The target is the bacterial ribosomal silencing factor RsfS: MLPGILPGGITLQYSGVSVKIETEQKLEIVQRLLVAKKADEIEVIDLRGRTLIADYFVVCSGTSNTHIKAIADGLIAEGKDEGLKKDRVEGYAQACWVLVDYGDVVVHIFAREEREYYDIESLWKATVAKLEIRE

The starting binder is a nanobody, numbered sequentially along its chain: EVKLVESGGGLVQPGGSLRLSCAASGSISIINDMGWYRQTPGKQRDLVADIILGVFIRYGDSVKGRFTISRDNTKNTVYLQMNSLKPEDTAVYYCYGRWPGLGIYWGQGTQVTVSS

Every structure and outcome here is a computational prediction, and none comes from an assay.

## Binder positions 56, 98 and 100

We begin with p.Phe56Asp/p.Arg98Tyr/p.Pro100Lys, and the predicted interaction loses a great deal of strength against the running best, our starting design. No reliable pose emerges, so consider what we give up. Binder Phe56, in CDR2, lies against target Ile45, Leu47, Leu123 and Val128. In CDR3, Arg98 forms a salt bridge with target Glu114, and Pro100 rests on target Glu90, Trp97 and Leu99. Putting a charge into that first, hydrophobic patch is probably costly, though all three substitutions could contribute.

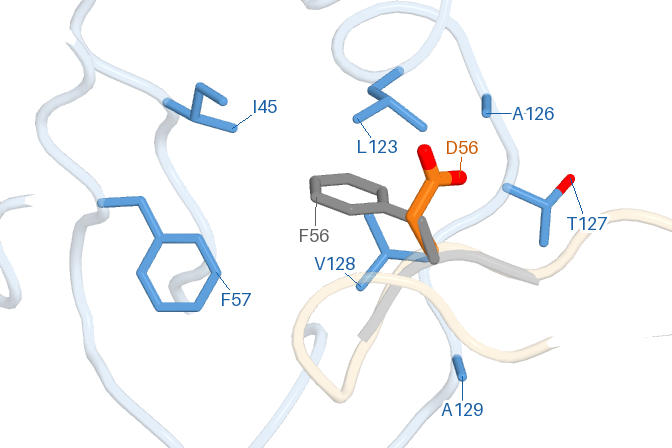
Here p.Phe56Asp is laid onto the earlier pose, old side chain in gray and new in orange, with target residues including Ile45, Phe57 and Leu123 in blue. Only one of the repeated predictions is pictured each time, with dashes for its possible hydrogen bonds; the text goes by what most predictions agree on, which may be fewer bonds.

## Binder positions 31, 33 and 100

For p.Ile31Thr/p.Asp33Ser/p.Pro100Leu, the prediction is strongly unfavorable. The pose shifts. In CDR1, Thr31 trades isoleucine's packing against target Ile53, Leu99 and Val106 for a hydrogen bond to target Arg88. Ser33 loses the hydrogen bond to target Tyr118, while Leu100 keeps proline's partners. The new polar contact apparently cannot repay the losses.

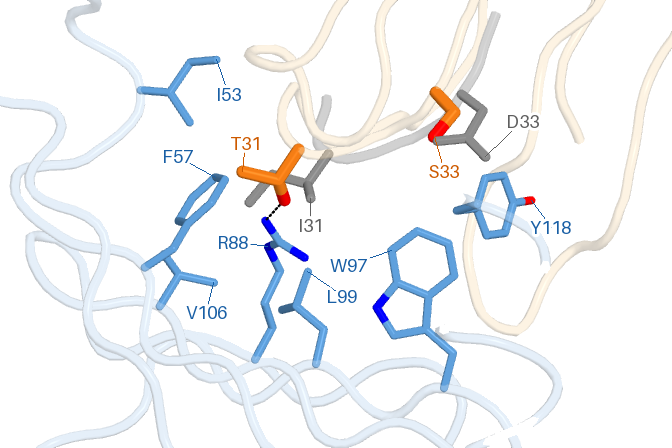
The substitutions p.Ile31Thr/p.Asp33Ser appear with target Ile53, Arg88, Leu99, Val106 and Tyr118.

## Binder positions 31, 98 and 100

After p.Ile31Thr/p.Arg98Lys/p.Pro100Phe, the binder is expected to hold on far more loosely than the running best. We get no trustworthy pose. Threonine again brings a hydroxyl to a hydrophobic site. Lysine keeps the charge but lacks arginine's flat end group, which may suit target Trp97, Tyr117 and Tyr118, and phenylalanine adds considerable bulk.

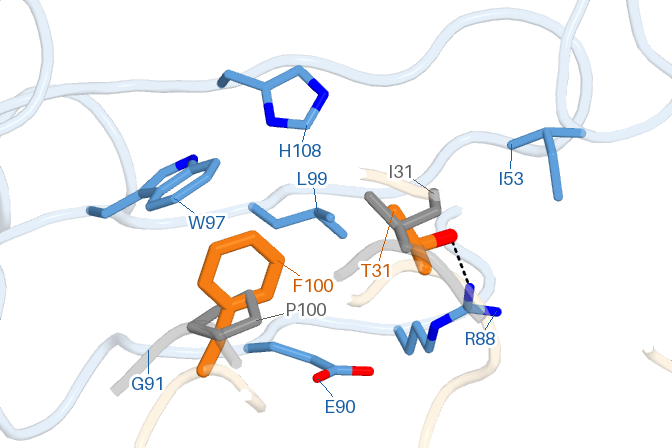
We see p.Ile31Thr/p.Pro100Phe near target Ile53, Glu90, Trp97 and Leu99.

## Binder positions 53, 54 and 56

With p.Leu53His/p.Gly54Lys/p.Phe56Leu, the modelled binder underperforms the running best. It adopts a different pose. His53 leaves target Phe57 for Glu90, Trp97 and Leu99, hydrogen bonding to the Trp97 backbone. Lys54 reaches target Glu90, where glycine only grazed target Ile53. Leu56 keeps target Leu123 and finds Trp97 and Thr127, but leaves Ile45 and Leu47. CDR2 seems better served by its original hydrophobic seat.

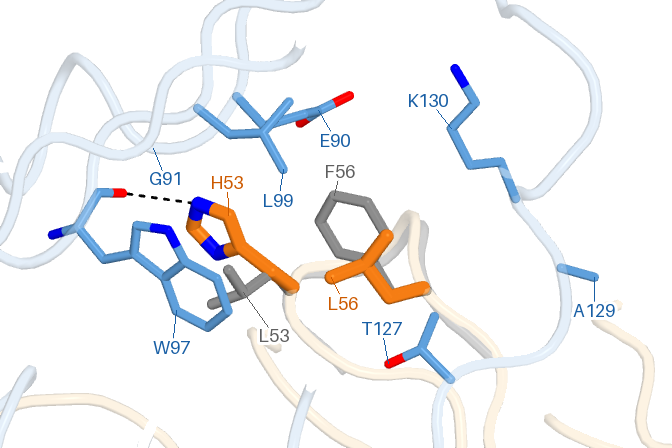
The old binder is laid onto the new pose to show p.Phe56Leu/p.Leu53His near target Glu90, Trp97, Leu99 and Thr127.

## Binder positions 53, 55 and 57

Compared with the running best, the binder carrying p.Leu53Lys/p.Val55Ile/p.Ile57Val shows a large loss of predicted affinity. Its placement is uncertain. Before, Leu53 sits against target Phe57 and Trp97, Val55 against target Thr51, Ile53 and Phe57, and binder Ile57 against target Ala129. Two substitutions alter just one carbon each, so the likeliest suspect is lysine's charge beside those aromatic rings.

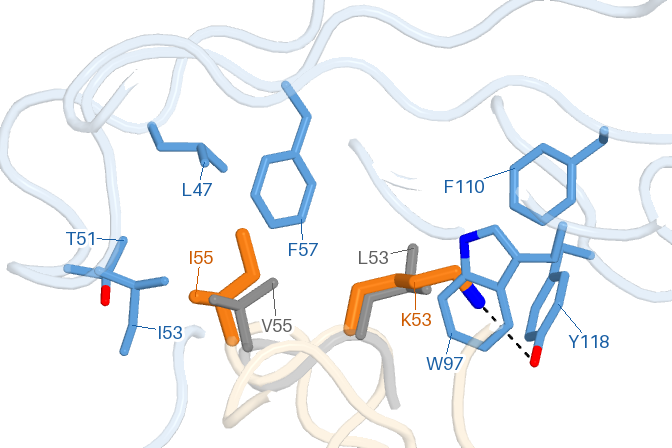
This view shows p.Val55Ile/p.Leu53Lys with target Thr51, Ile53, Phe57 and Trp97.

## Binder positions 52, 96 and 100

The p.Ile52Leu/p.Tyr96Gln/p.Pro100Lys change seems to hurt predicted binding. Leu52, in CDR2, retains target Tyr118 and Leu123, and binder position 96 has no steady target contact either way. Lys100 keeps proline's partners, adds target Gly91 and forms a salt bridge with target Glu90. The pose shifts, bringing new contacts elsewhere while binder Arg98 loses target Tyr118. These contacts do not readily explain the decline, but notice that a new salt bridge guarantees nothing.

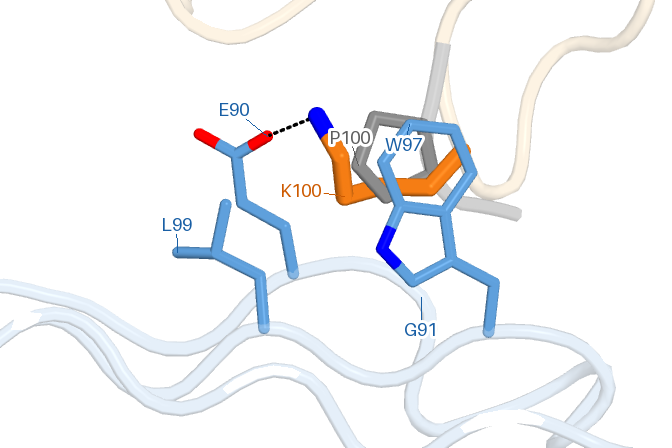
Here is p.Pro100Lys beside target Glu90, Gly91, Trp97 and Leu99.

## Binder positions 33, 54 and 56

The computed interaction of the p.Asp33Asn/p.Gly54Pro/p.Phe56Tyr variant is much weaker than that of the running best. There is no dependable pose. Asparagine removes the charge from the hydrogen bond to target Tyr118, proline restricts the CDR2 backbone where glycine allows freedom, and tyrosine adds a hydroxyl near target Leu123. We cannot separate their effects.

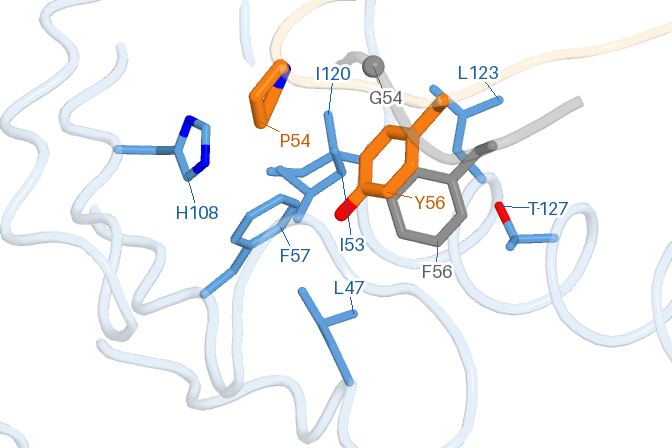
The substitutions p.Phe56Tyr/p.Gly54Pro are drawn with target Leu47, Ile53, Phe57 and Leu123.

## Binder positions 28, 33 and 100

For p.Ile28Tyr/p.Asp33Ile/p.Pro100Leu, the prediction is unfavorable. Ile28, in CDR1, only brushes target Arg88, and tyrosine finds no steady partner. Ile33 packs against target Trp97 and Tyr118 but cannot hydrogen bond through its side chain. Leu100 keeps proline's neighbors. As the pose shifts, binder Phe56 gains target Ile120 and Trp124, while binder Ile52 loses target Leu123. Extra packing may be a poor replacement for aspartate's hydrogen bond.

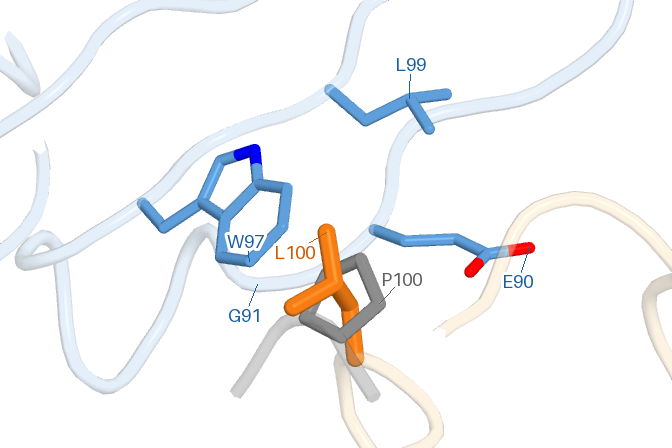
We see p.Pro100Leu with target Glu90, Gly91, Trp97 and Leu99.

## Binder positions 30, 56 and 100

After p.Ile30Val/p.Phe56Tyr/p.Pro100Ala, the binder is expected to hold on more tightly than the running best. In a shifted pose, Val30 in CDR1 meets target Ile53, where isoleucine had no steady contact. Tyr56 keeps target Leu123 and gains Trp124, leaving Ile45, Leu47 and Val128. Ala100 retains target Glu90 and Trp97 but drops Leu99. Binder Ser29 also loses its hydrogen bond to target Glu90, and Arg98 its packing against target Tyr118. Perhaps the smaller side chains let the loops settle better. All three substitutions carry forward into the new running best.

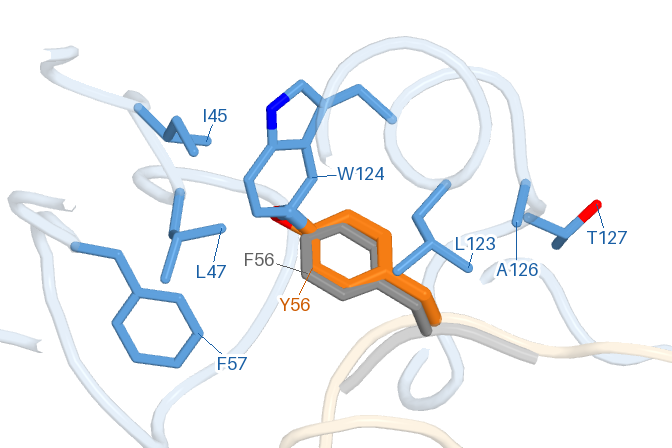
Here p.Phe56Tyr appears with target Ile45, Leu47, Leu123 and Trp124.

## Binder positions 29, 33 and 56

With p.Ser29Asp/p.Asp33Tyr/p.Tyr56Trp, the modelled binder falls far short of the running best. No convincing pose forms. Aspartate brings negative charge to a CDR1 position skimming target Glu90 as well as Arg88. Tyrosine replaces the small hydrogen bond partner of target Tyr118, and tryptophan enlarges the ring against target Leu123 and Trp124. Repulsion and crowding are both plausible.

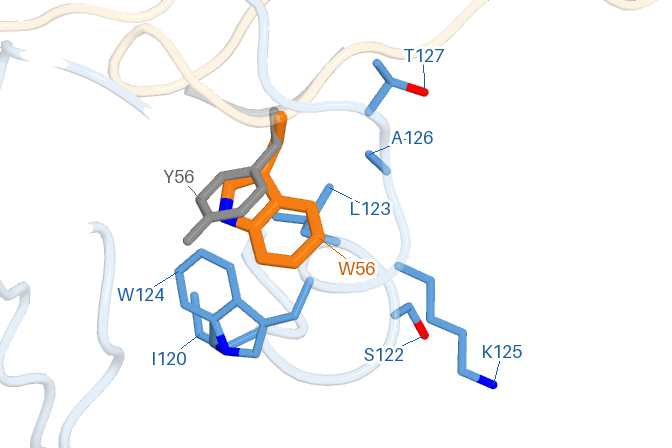
Laid onto the earlier pose, p.Tyr56Trp is shown with target Ile120, Leu123 and Trp124.

## Binder positions 28, 56 and 101

Against the running best, p.Ile28Lys/p.Tyr56Leu/p.Gly101Tyr shows a loss of predicted affinity. Lys28 finds no steady contact, and Leu56 keeps target Leu123 but loses Trp124. Tyr101, in CDR3, packs against target Glu90, which glycine does not. The pose shifts, and binder Val30 and Ile31 lose target Ile53 and Phe57, respectively. Thinner hydrophobic packing probably outweighs the gain.

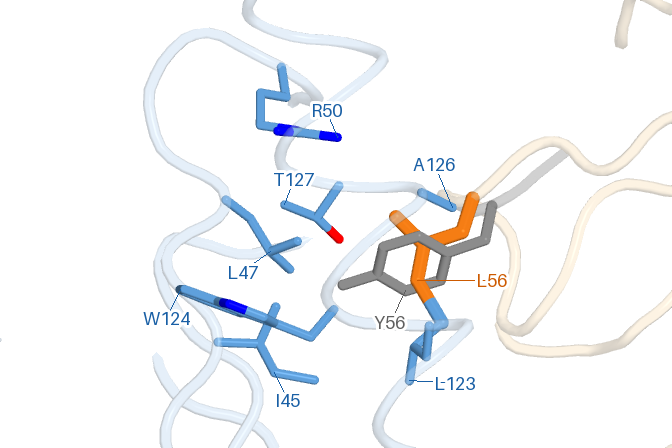
This view shows p.Tyr56Leu near target Ile45, Leu123 and Trp124.

## Binder positions 31, 57 and 101

The p.Ile31Val/p.Ile57Val/p.Gly101Tyr change seems to hurt predicted binding badly. Yet Val31 keeps target Ile53, Phe57, Leu99 and Val106, and Val57 keeps target Ile133. Tyr101 again reaches target Glu90, while binder Val55 loses target Thr51. Shorter side chains may fill their sites less well, but the contacts do not explain so large a drop.

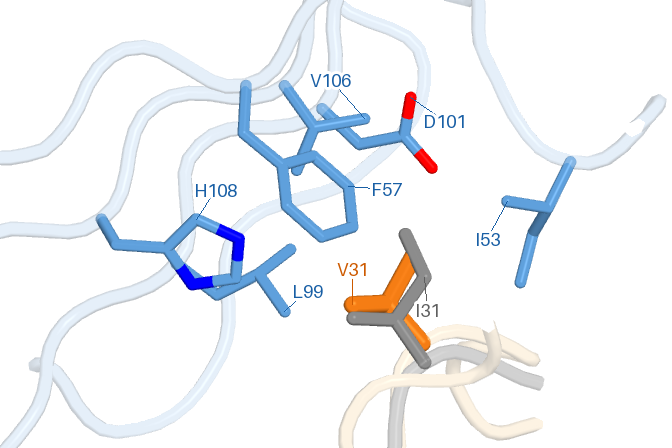
We see p.Ile31Val among target Ile53, Phe57, Leu99 and Val106.

## Binder positions 29, 52 and 56

The computed interaction of the p.Ser29Val/p.Ile52Leu/p.Tyr56Phe variant gains strength over the running best. Val29 packs against target Arg88 and Glu90, which serine only skims. Leu52 keeps target Tyr118 and adds Leu123. Phe56 holds target Leu123 and Trp124 and adds Ile45, Phe57 and Ile120, perhaps because the ring nestles more easily without a hydroxyl. Each substitution adds packing, so none takes sole credit. Together they give us the new running best.

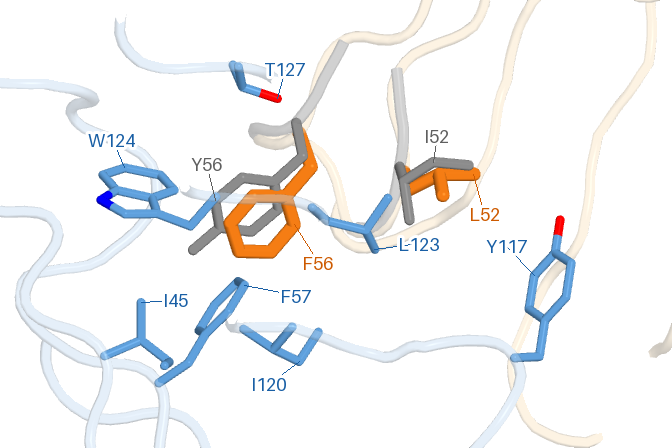
The substitutions p.Tyr56Phe/p.Ile52Leu appear with target Ile45, Phe57, Ile120, Leu123 and Trp124.

## Binder positions 33, 57 and 58

For p.Asp33Tyr/p.Ile57Val/p.Arg58Thr, the prediction is strongly unfavorable. The pose is unresolved. Tyrosine again replaces the aspartate that bonds to target Tyr118, and threonine may be too short to reach target Leu123 as Arg58 does from CDR2. Binder Ile57 now makes a backbone hydrogen bond with target Thr127, which valine could in principle keep.

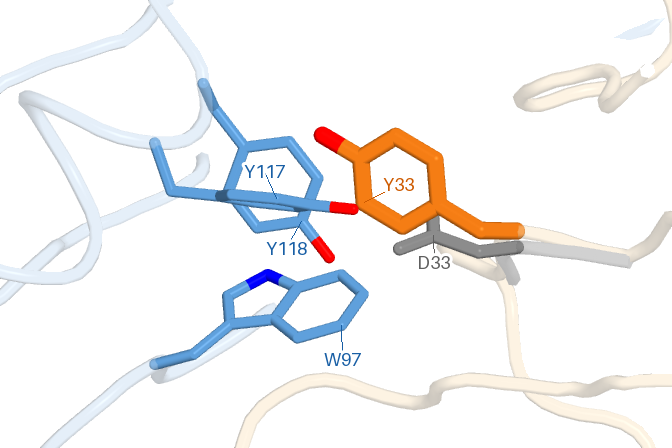
Here p.Asp33Tyr is laid onto the earlier pose beside target Trp97, Tyr117 and Tyr118.

## Binder positions 53, 58 and 100

After p.Leu53Tyr/p.Arg58Ser/p.Ala100Thr, the binder is expected to hold on much more loosely than the running best. Again we lack a reliable pose. Leu53 fits among target Phe57, Trp97 and Tyr118, where tyrosine may be too large. Serine probably forfeits target Leu123, and threonine adds a branch against target Glu90 and Trp97.

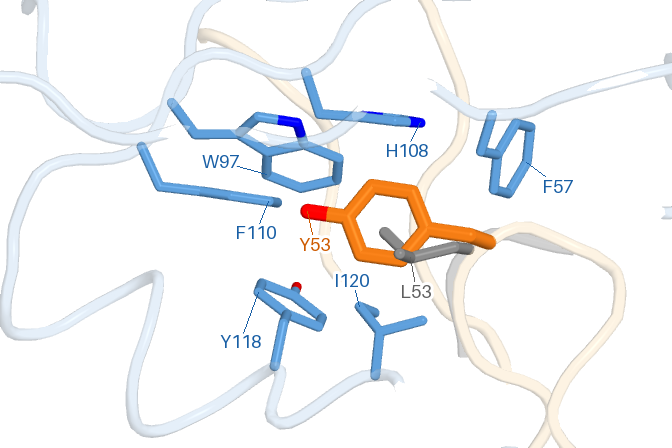
Laid onto the earlier pose, p.Leu53Tyr is shown among target Phe57, Trp97 and Tyr118.

## Binder positions 28, 31 and 98

With p.Ile28Thr/p.Ile31Thr/p.Arg98Tyr, the modelled binder greatly underperforms the running best. It has no credible pose. Ile28 now packs against target Arg88, and Ile31 against target Ile53, Phe57, Leu99 and Val106, so both threonines reduce hydrophobic surface. Arg98 by now only grazes the target, which makes Thr31 the more obvious suspect, although tyrosine could also disturb CDR3.

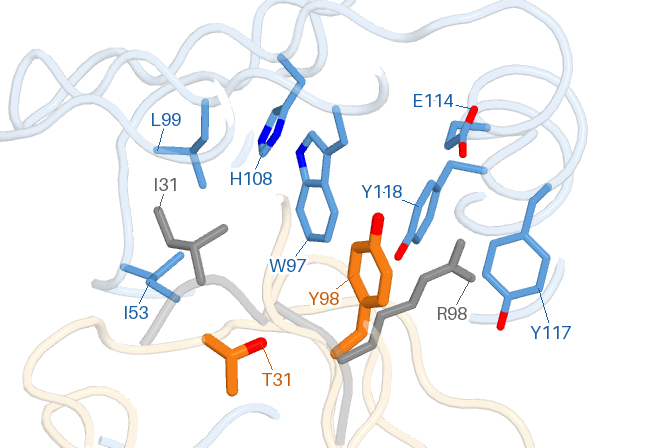
We see p.Arg98Tyr/p.Ile31Thr laid onto the earlier pose near target Ile53, Leu99, Glu114 and Tyr118.

## What the predictions favor

Our best design overall carries p.Ser29Val/p.Ile30Val/p.Ile52Leu/p.Pro100Ala, with position 56 back to phenylalanine. It is predicted to bind far better than the start, through a confidently modelled interface.

Its sequence is: EVKLVESGGGLVQPGGSLRLSCAASGSIVVINDMGWYRQTPGKQRDLVADILLGVFIRYGDSVKGRFTISRDNTKNTVYLQMNSLKPEDTAVYYCYGRWAGLGIYWGQGTQVTVSS

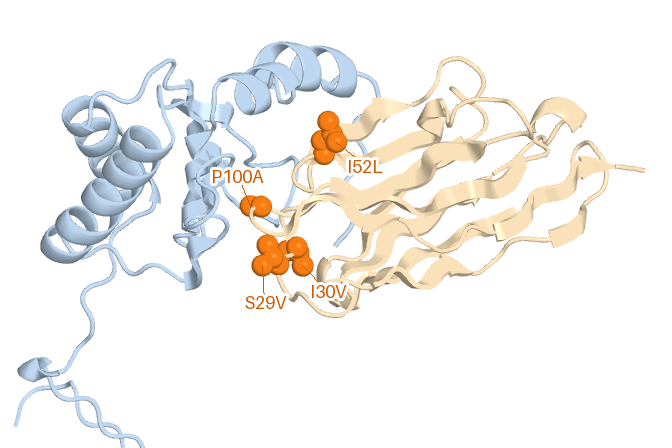
The whole final complex shows the target in pale blue, the binder in pale orange and the side chains that differ from the start as orange spheres.

So what does RsfS want? The predictions favor hydrophobic packing from CDR1 and CDR2. In CDR1, that means Ile31 against target Ile53, Phe57, Leu99 and Val106, supported by Val30 on target Ile53, Val29 on target Arg88 and Glu90, and Ile28 on target Arg88. In CDR2, Phe56 fills the patch around target Ile45, Phe57, Ile120, Leu123 and Trp124, where tyrosine is also tolerated. Aliphatic Leu52, Leu53 and Val55 cover the neighboring surface, including target Leu47, Phe57, Trp97 and Tyr118, and the long Arg58 reaches target Leu123.

They also favor keeping Asp33 for its hydrogen bond to target Tyr118, and a small alanine at binder position 100, against target Glu90 and Trp97. Binder Ile57 and Arg98 look worth keeping too, since every variant replacing either fares far worse, though the contacts do not settle why.

The predictions argue against polar or charged side chains at binder positions 31 and 53, a charge at 56, and added bulk at 33, 53, 100 or 101. Because substitutions always come in threes here, these preferences are inferences from combinations.